Biochemist: The target is endoribonuclease YbeY from the Patescibacteria group: MINVLNSTKIKNPIANKKLQEIKDAILGKRYELSVVLVDNKTSKKLNIENRKKDKPANVLSFPLDEKAGEIFLDLETKKESEEFEMSYKKYLTFLFIHGCLHLKGYDHGAEMEKLEDKFIKKFFN

The starting nanobody is: QLQLVESGGGLVQAGGSMRLSCAASRNIGSYLMGWHRQAPGKQRELVAKIYGTKTNYADSVKGRFTISRDNTKNTVYLQMNSLKVEDTAVYYCAARYPGYEGDYWGQGTQVTVSS

Predicted complex (target, then binder):
Amino acid sequence: MINVLNSTKIKNPIANKKLQEIKDAILGKRYELSVVLVDNKTSKKLNIENRKKDKPANVLSFPLDEKAGEIFLDLETKKESEEFEMSYKKYLTFLFIHGCLHLKGYDHGAEMEKLEDKFIKKFFN
Amino acid sequence: QLQLVESGGGLVQAGGSMRLSCAASRNIGSYLMGWHRQAPGKQRELVAKIYGTKTNYADSVKGRFTISRDNTKNTVYLQMNSLKVEDTAVYYCAARYPGYEGDYWGQGTQVTVSS
């Protein structure tokens, strides 16, 4: 099950059904995922409090249980999407995939990057 | 895990040209690649970046520097023309994967422009 809370006034361009499909593919249908959509201010506060980094985080993942977790997704990432020649929707999808892979237990590196490339191709045509 | 190694730096006369290379340990096709520089006593600054076919340059180097890439060799280049003394710095290659907060960095190569 996925639960999505938008704590901002910014519209989420990704349909909840799409987020559910991605979550199920990476984490499994029985995984309980909470998604909180945030702005740069909230993302920066969380990043300072949890990782001691004084800058916004694009996405933060917090495991809550073996089959439960939480993702905070920063909606103010349009400028960054333009740097990568991705549409805003594609970039947010990429960030969500990234968050799910972290909850699955992957760390940054070549293996995670291969999976990120695979899932973006699968879910964003 | 991604390793970046810069080469091609050295001493060059003002008005001269130099090409820097950055060799990556694996495929960089999905990365935002960039060159940064740090002059003595100054903060590191972006010089040029490339993603896909799109390039961006710092105002101070526009028209003089060209960033390019050869994905078959996992290499990024910086062609530096009409060099000035103020271009003297350590030049660093950087790579960023989409969605990541931080960059991979090389160790740098010294460029010294003499008058």
């Amino acid at each position: 099950m996925i639960n999505v809370l938008n704590s901002t006034k910014i519209k989420n361009p990704i349909a909840n059904k799409k987020l559910q499909e991605i979550k199920d593919a990476i984490l499994g249908k029985r995984y309980e995922l909470s998604v909180v959509l945030v702005d740069n201010k909230t993302s920066k506060k969380l990043n300072i409090e949890n990782r001691k980094k004084d800058k916004p985080a694009n996405v933060l993942s917090f495991p809550l249980d073996e089959k439960a977790g939480e993702i905070f997704l920063d909606l103010e990432t349009k400028k960054e999407s333009e740097e990568f020649e991705m549409s805003y929707k594609k970039y947010l999808t990429f960030l969500f995939i990234h968050g799910c892979l972290h909850l699955k237990g992957y760390d940054h590196g070549a293996e995670m990057e291969k999976l990120e490339d695979k899932f973006i191709k699968k879910f964003f045509n | 895990q991604l390793q970046l190694v810069e080469s091609g730096g050295g001493l060059v006369q003002a008005g001269g040209s130099m090409r820097l290379s950055c060799a990556a340990s694996r495929n960089i096709g999905s990365y935002l690649m960039g060159w940064h520089r740090q002059a003595p006593g100054k903060q590191r600054e972006l010089v040029a970046k490339i993603y896909g076919t799109k390039t961006n340059y710092a105002d101070s180097v526009k028209g003089r520097f060209t960033i390019s890439r050869d994905n078959t060799k996992n290499t990024v280049y910086l062609q530096m023309n009409s060099l000035k003394v103020e271009d003297t710095a350590v030049y660093y290659c950087a790579a960023r994967y989409p969605g990541y907060e931080g960059d991979y960095w090389g160790q740098g190569t010294q460029v010294t422009v003499s008058s």

All structures and binding effects here are computed, not measured.

Numbering each chain sequentially, what does the binder mutation Y51F in CDR2 do?

Structural biologist: Predicted binding is essentially unchanged. Phenylalanine lies against target F84 and E85 just as tyrosine does, suggesting that the hydroxyl adds little. The starting design remains the parent, the best so far, on which the next step builds.

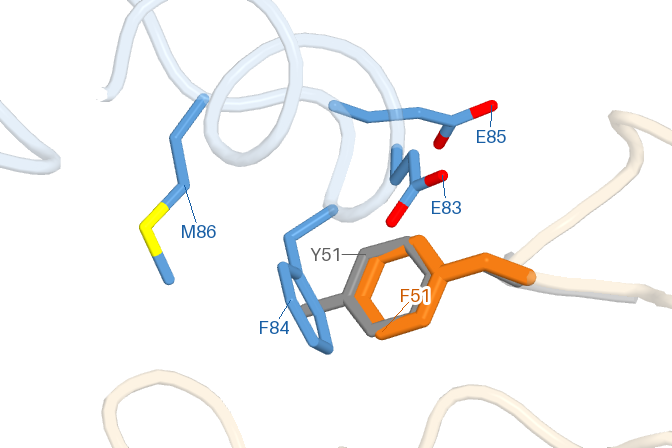
Y51F beside target F84 and E85, with the old side chain gray, the new one orange and target residues blue. Throughout, dashed lines are the polar contacts of just the one model drawn; a bond that most other predictions lack is treated as absent in the text.

Biochemist: What about G99H in CDR3?

Structural biologist: It ranks worse. Histidine reaches target F94, H98 and E116, but glycine's backbone hydrogen bond to target Y91 disappears, as does binder Y100's bond to E116. A side chain here may disturb how the loop sits.

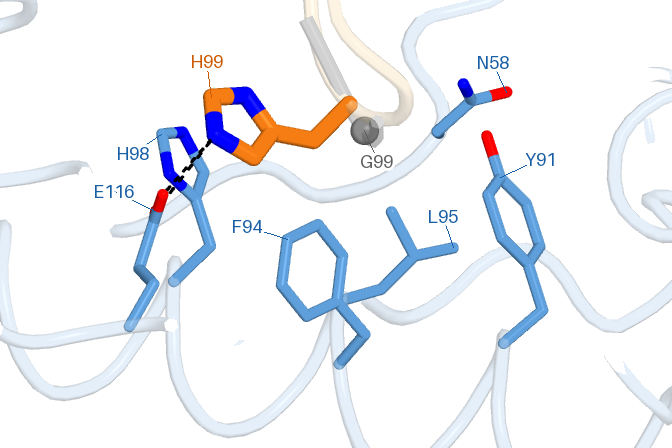
G99H among target Y91, F94, H98 and E116.

Biochemist: And Y51T?

Structural biologist: It ranks level with the parent, which stays. Threonine gives up target F84 but hydrogen-bonds to E85, as do the backbones of binder G52 and T53. These polar contacts may offset the missing ring.

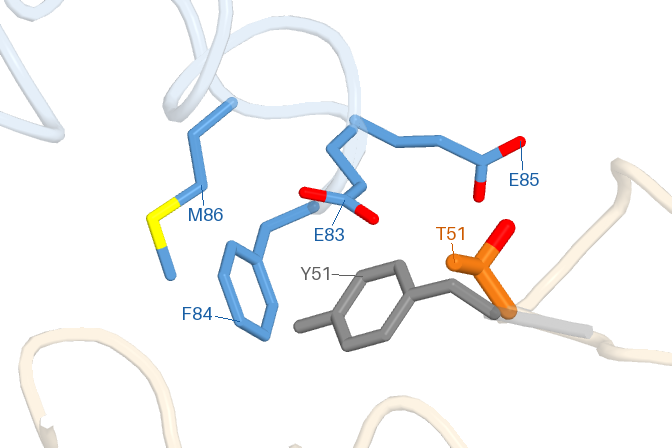
Y51T near target F84 and E85.

Biochemist: How does S30G/L32A/K54R, across CDR1 and CDR2, fare?

Structural biologist: That is a predicted loss. Alanine still touches target F84, arginine bonds to the target's E82 backbone, and glycine makes no lasting contact. Binder K49 loses its salt bridge to target E83, which may matter, though no single mutation can be blamed.

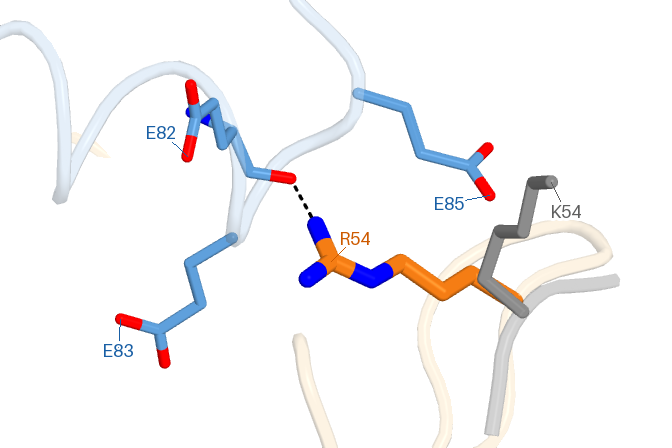
K54R with target E82, E83 and E85.

Biochemist: What happens with Y100H in CDR3?

Structural biologist: The prediction hardly moves, so the parent stays. Histidine keeps tyrosine's contacts with target H98, H108 and E116 and adds a hydrogen bond to H98, while binder Y97 loses one to target D117. Either ring seems acceptable.

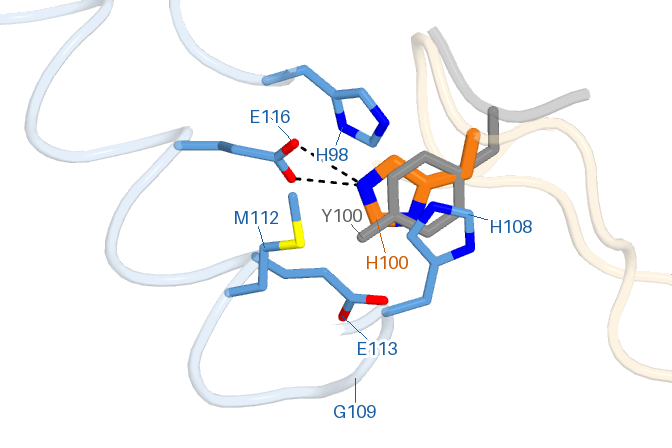
Y100H beside target H98, H108 and E116.

Biochemist: And the combination L32M/G99Y/Y100H?

Structural biologist: Predicted binding is weaker. Methionine adds contact with target E83, and the new tyrosine spreads over target Y91, F94, L95 and H98 but loses the backbone bond to Y91. Since Y100H alone is neutral and G99H unfavorable, bulk at 99 is the likeliest cause.

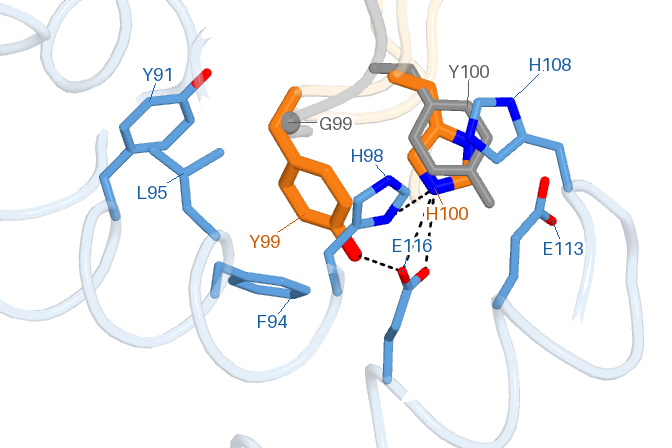
Y100H and G99Y among target Y91, F94, H98 and H108.

Biochemist: What does G52N/Y100E/E101Q give?

Structural biologist: A predicted gain, making this the new parent. In CDR2, N52 hydrogen-bonds to target E85, where glycine had no stable contact. E100 stays against target H98 and H108 and bonds to H98, while binder Y97 takes over the bond to target E116. Q101 trades salt bridges with target R51 and K53 for a hydrogen bond to N47. The credit cannot be divided among them.

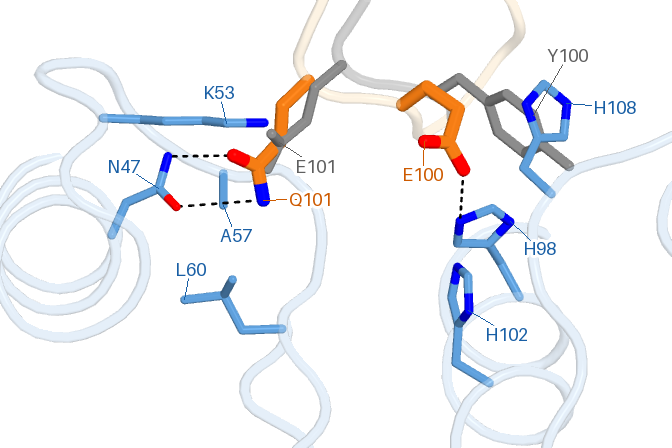
E101Q and Y100E with target N47, K53, H98 and H108.

Biochemist: How about Y31F in CDR1?

Structural biologist: It ranks better and is carried forward. The ring stays against target H108 but loses its hydrogen bond to E113. Elsewhere, binder E100 gains a bond to target H102, and binder G99 loses its bond to target Y91. Removing the hydroxyl may let the loops settle better around the histidines.

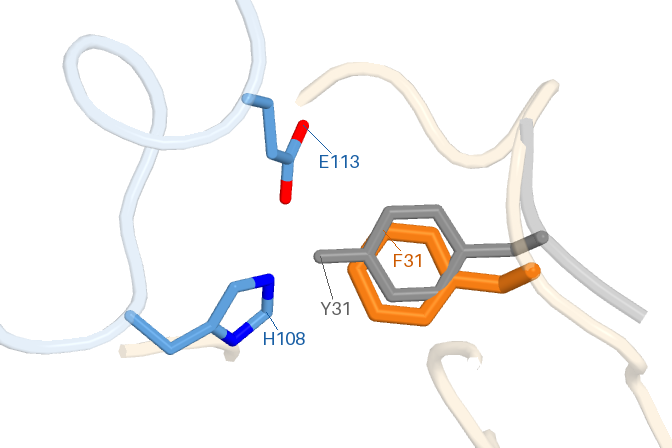
Y31F beside target H108 and E113.

Biochemist: What follows from Q101S?

Structural biologist: Weaker predicted binding. Glutamine reaches target N47, K53, K55 and A57, whereas serine touches only K55. Binder E100 also loses contacts with the target histidines, so the longer side chain may brace this stretch of CDR3.

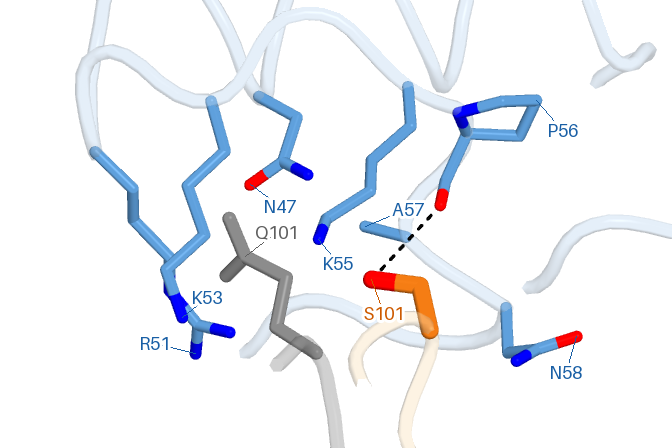
Q101S near target N47, K53, K55 and A57.

Biochemist: And R26M/S30W/Y97Q?

Structural biologist: This step ranks far worse. In CDR1, tryptophan gains contact with target E113 and D117, but methionine forfeits arginine's salt bridge to E113. In CDR3, glutamine only grazes the target, where tyrosine nestled among F94, H98, H108, E113 and E116. Both losses plausibly contribute.

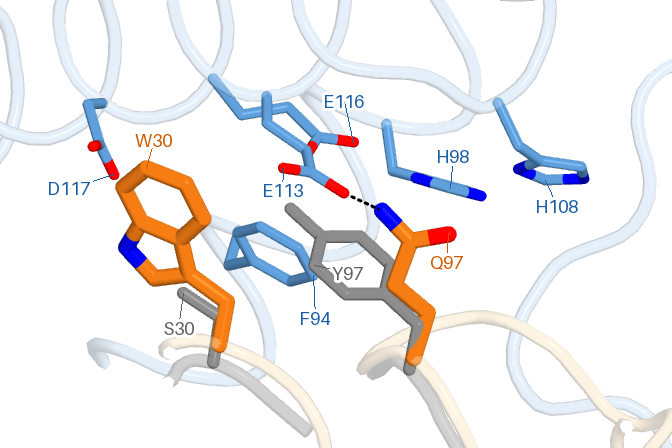
Y97Q and S30W with target F94, H98, E113 and D117.

Biochemist: What about N52G/E100D/Q101E?

Structural biologist: The predicted loss is large. Glycine drops the bond to target E85, and aspartate loses the bonds to target H98 and H102, although E101 regains a salt bridge with target R51. Aspartate keeps the charge but may be too short to reach the histidines; the accompanying reversions leave that uncertain.

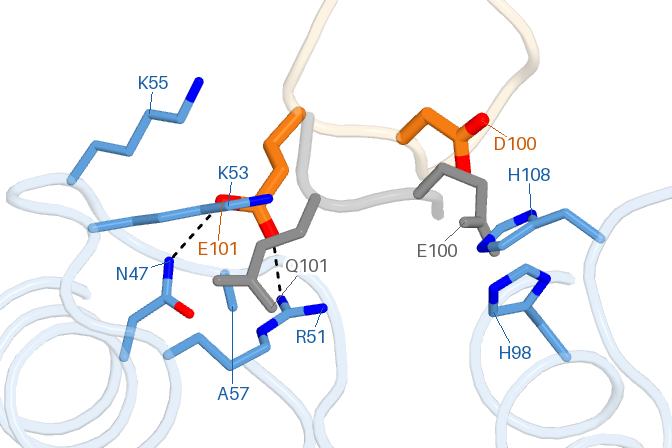
Q101E and E100D near target N47, R51, H98 and H108.

Biochemist: How does R26Y/G99T/E100G compare?

Structural biologist: It ranks worse than the parent. Tyrosine replaces the salt bridge to target E113 with a hydrogen bond, and threonine meets target F94, L95 and H98. Glycine at 100 abandons the target histidines. The new contacts apparently fail to repay those lost.

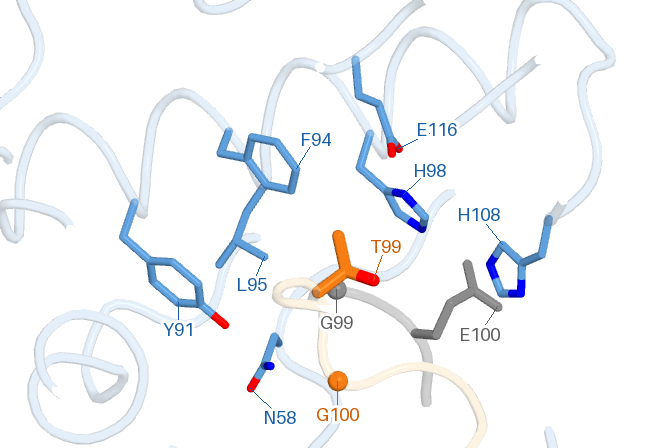
G99T and E100G among target N58, F94, L95 and H98.

Biochemist: And Y97N by itself?

Structural biologist: Predicted binding is far weaker. Asparagine hydrogen-bonds to target E113 but cannot cover the surface from F94 to H108 as the ring does. Binder F31 and E100 lose histidine contacts too, suggesting that Y97 also supports its neighbors.

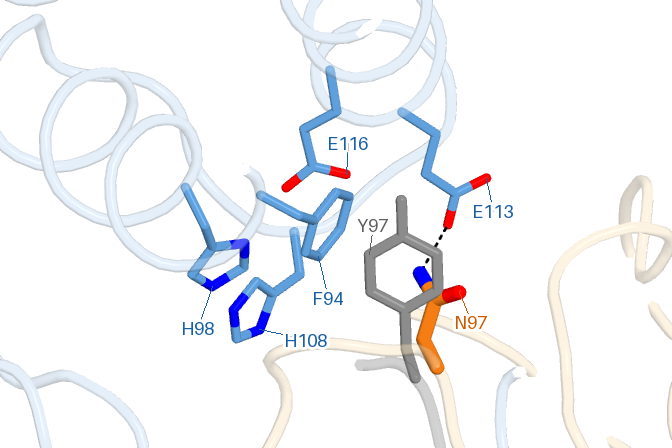
Y97N with target F94, H98, H108 and E113.

Biochemist: What does L32I/K54N/G102D do?

Structural biologist: Predicted binding is stronger, and all three join the parent. Isoleucine touches target E83 as well as F84. N54 hydrogen-bonds to target E85, which lysine only brushed, and D102 forms a salt bridge with target K53 that glycine could not. Each looks complementary, but none is tested alone.

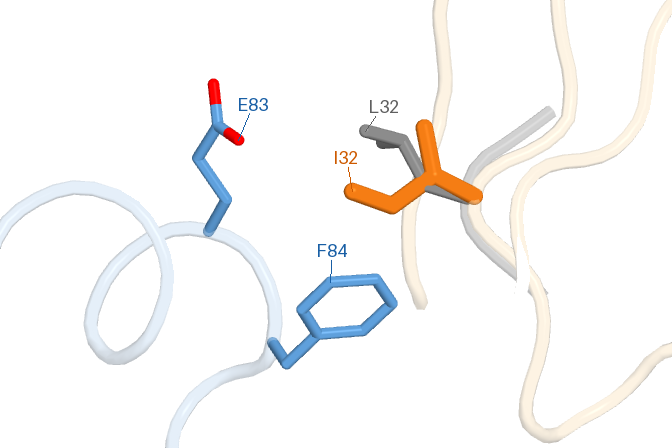
L32I beside target E83 and F84.

Biochemist: What about R26Q/Y51E/D102N?

Structural biologist: That brings a large predicted loss. Salt bridges to target E113 and K53 become hydrogen bonds from neutral amides. E51 loses the ring's hold on target F84 and brings negative charge near E83 and E85, probably unfavorably. The bridge from binder K49 to target E83 also goes.

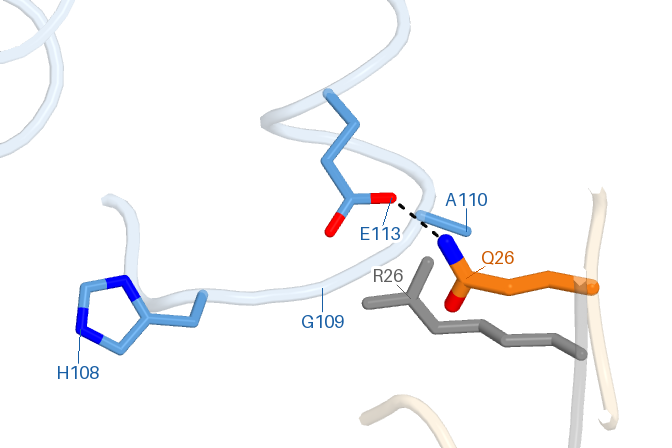
R26Q near target G109, A110 and E113.

Biochemist: And R26L alone?

Structural biologist: It ranks worse. Arginine lies along target G109 and A110 and pairs with E113, while leucine scarcely reaches that patch. Binder Q1 also loses its backbone bond to target H108. Length and positive charge probably both help here.

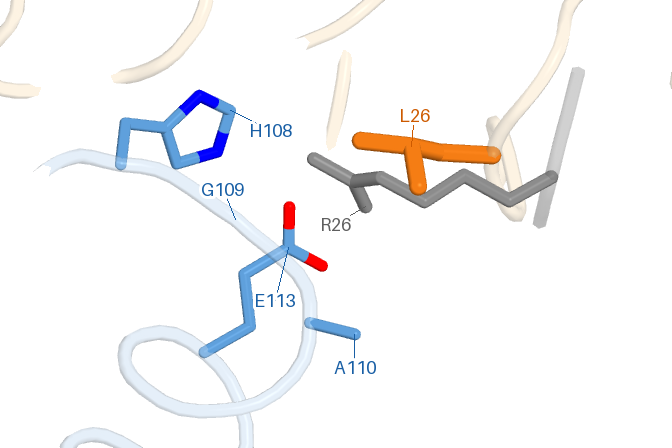
R26L with target H108, G109, A110 and E113.

Biochemist: How does Y51N fare?

Structural biologist: There is no clear predicted change, so tyrosine stays. Asparagine leaves target F84 but bonds to the E83 backbone, while binder T53 gains bonds to target E85. As with threonine, polar contacts seem to compensate.

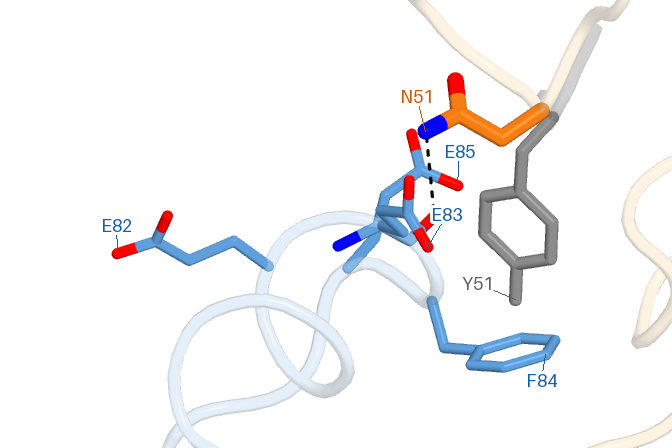
Y51N beside target E83, F84 and E85.

Biochemist: Which design is best overall?

Structural biologist: The one carrying Y31F/L32I/G52N/K54N/Y100E/E101Q/G102D. It ranks far better than the start, and its interface is predicted with confidence: QLQLVESGGGLVQAGGSMRLSCAASRNIGSFIMGWHRQAPGKQRELVAKIYNTNTNYADSVKGRFTISRDNTKNTVYLQMNSLKVEDTAVYYCAARYPGEQDDYWGQGTQVTVSS

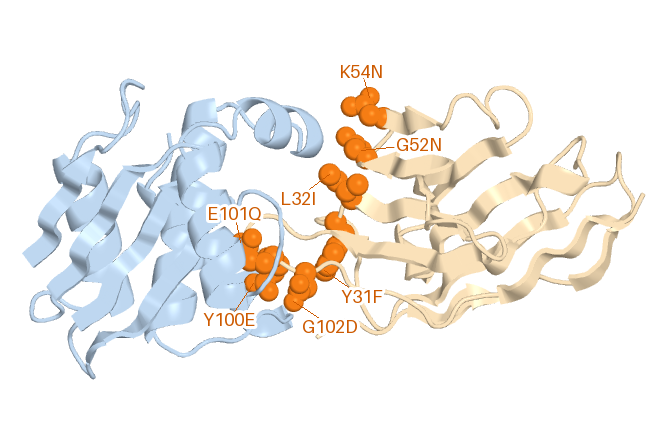
The final complex, with the target pale blue, the binder pale orange and the mutated side chains as orange spheres.

Biochemist: So what does this target want from a binder?

Structural biologist: The predictions favor a CDR3 with tyrosine at 97 against target F94, H98 and H108, glycine at 99, and a long polar residue such as glutamine at 101. At 100, glutamate or a polar ring reaches the target histidines. In CDR1, they favor arginine at 26 for target E113, and phenylalanine over tyrosine at 31.

Around that core, the best design meets target E83 with K49 and R96, F84 with I32 and P98, E85 with asparagines at 52 and 54, and K53 with D102, though these contributions are not isolated. Binder position 51 tolerates several neutral residues.

The predictions argue against shrinking 97 or 101, adding bulk at 99 and removing the charge at 26. Less certainly, they disfavor a short side chain at 100 or an acid at 51. Extra contacts alone do not ensure a predicted gain, especially when neighboring residues lose theirs.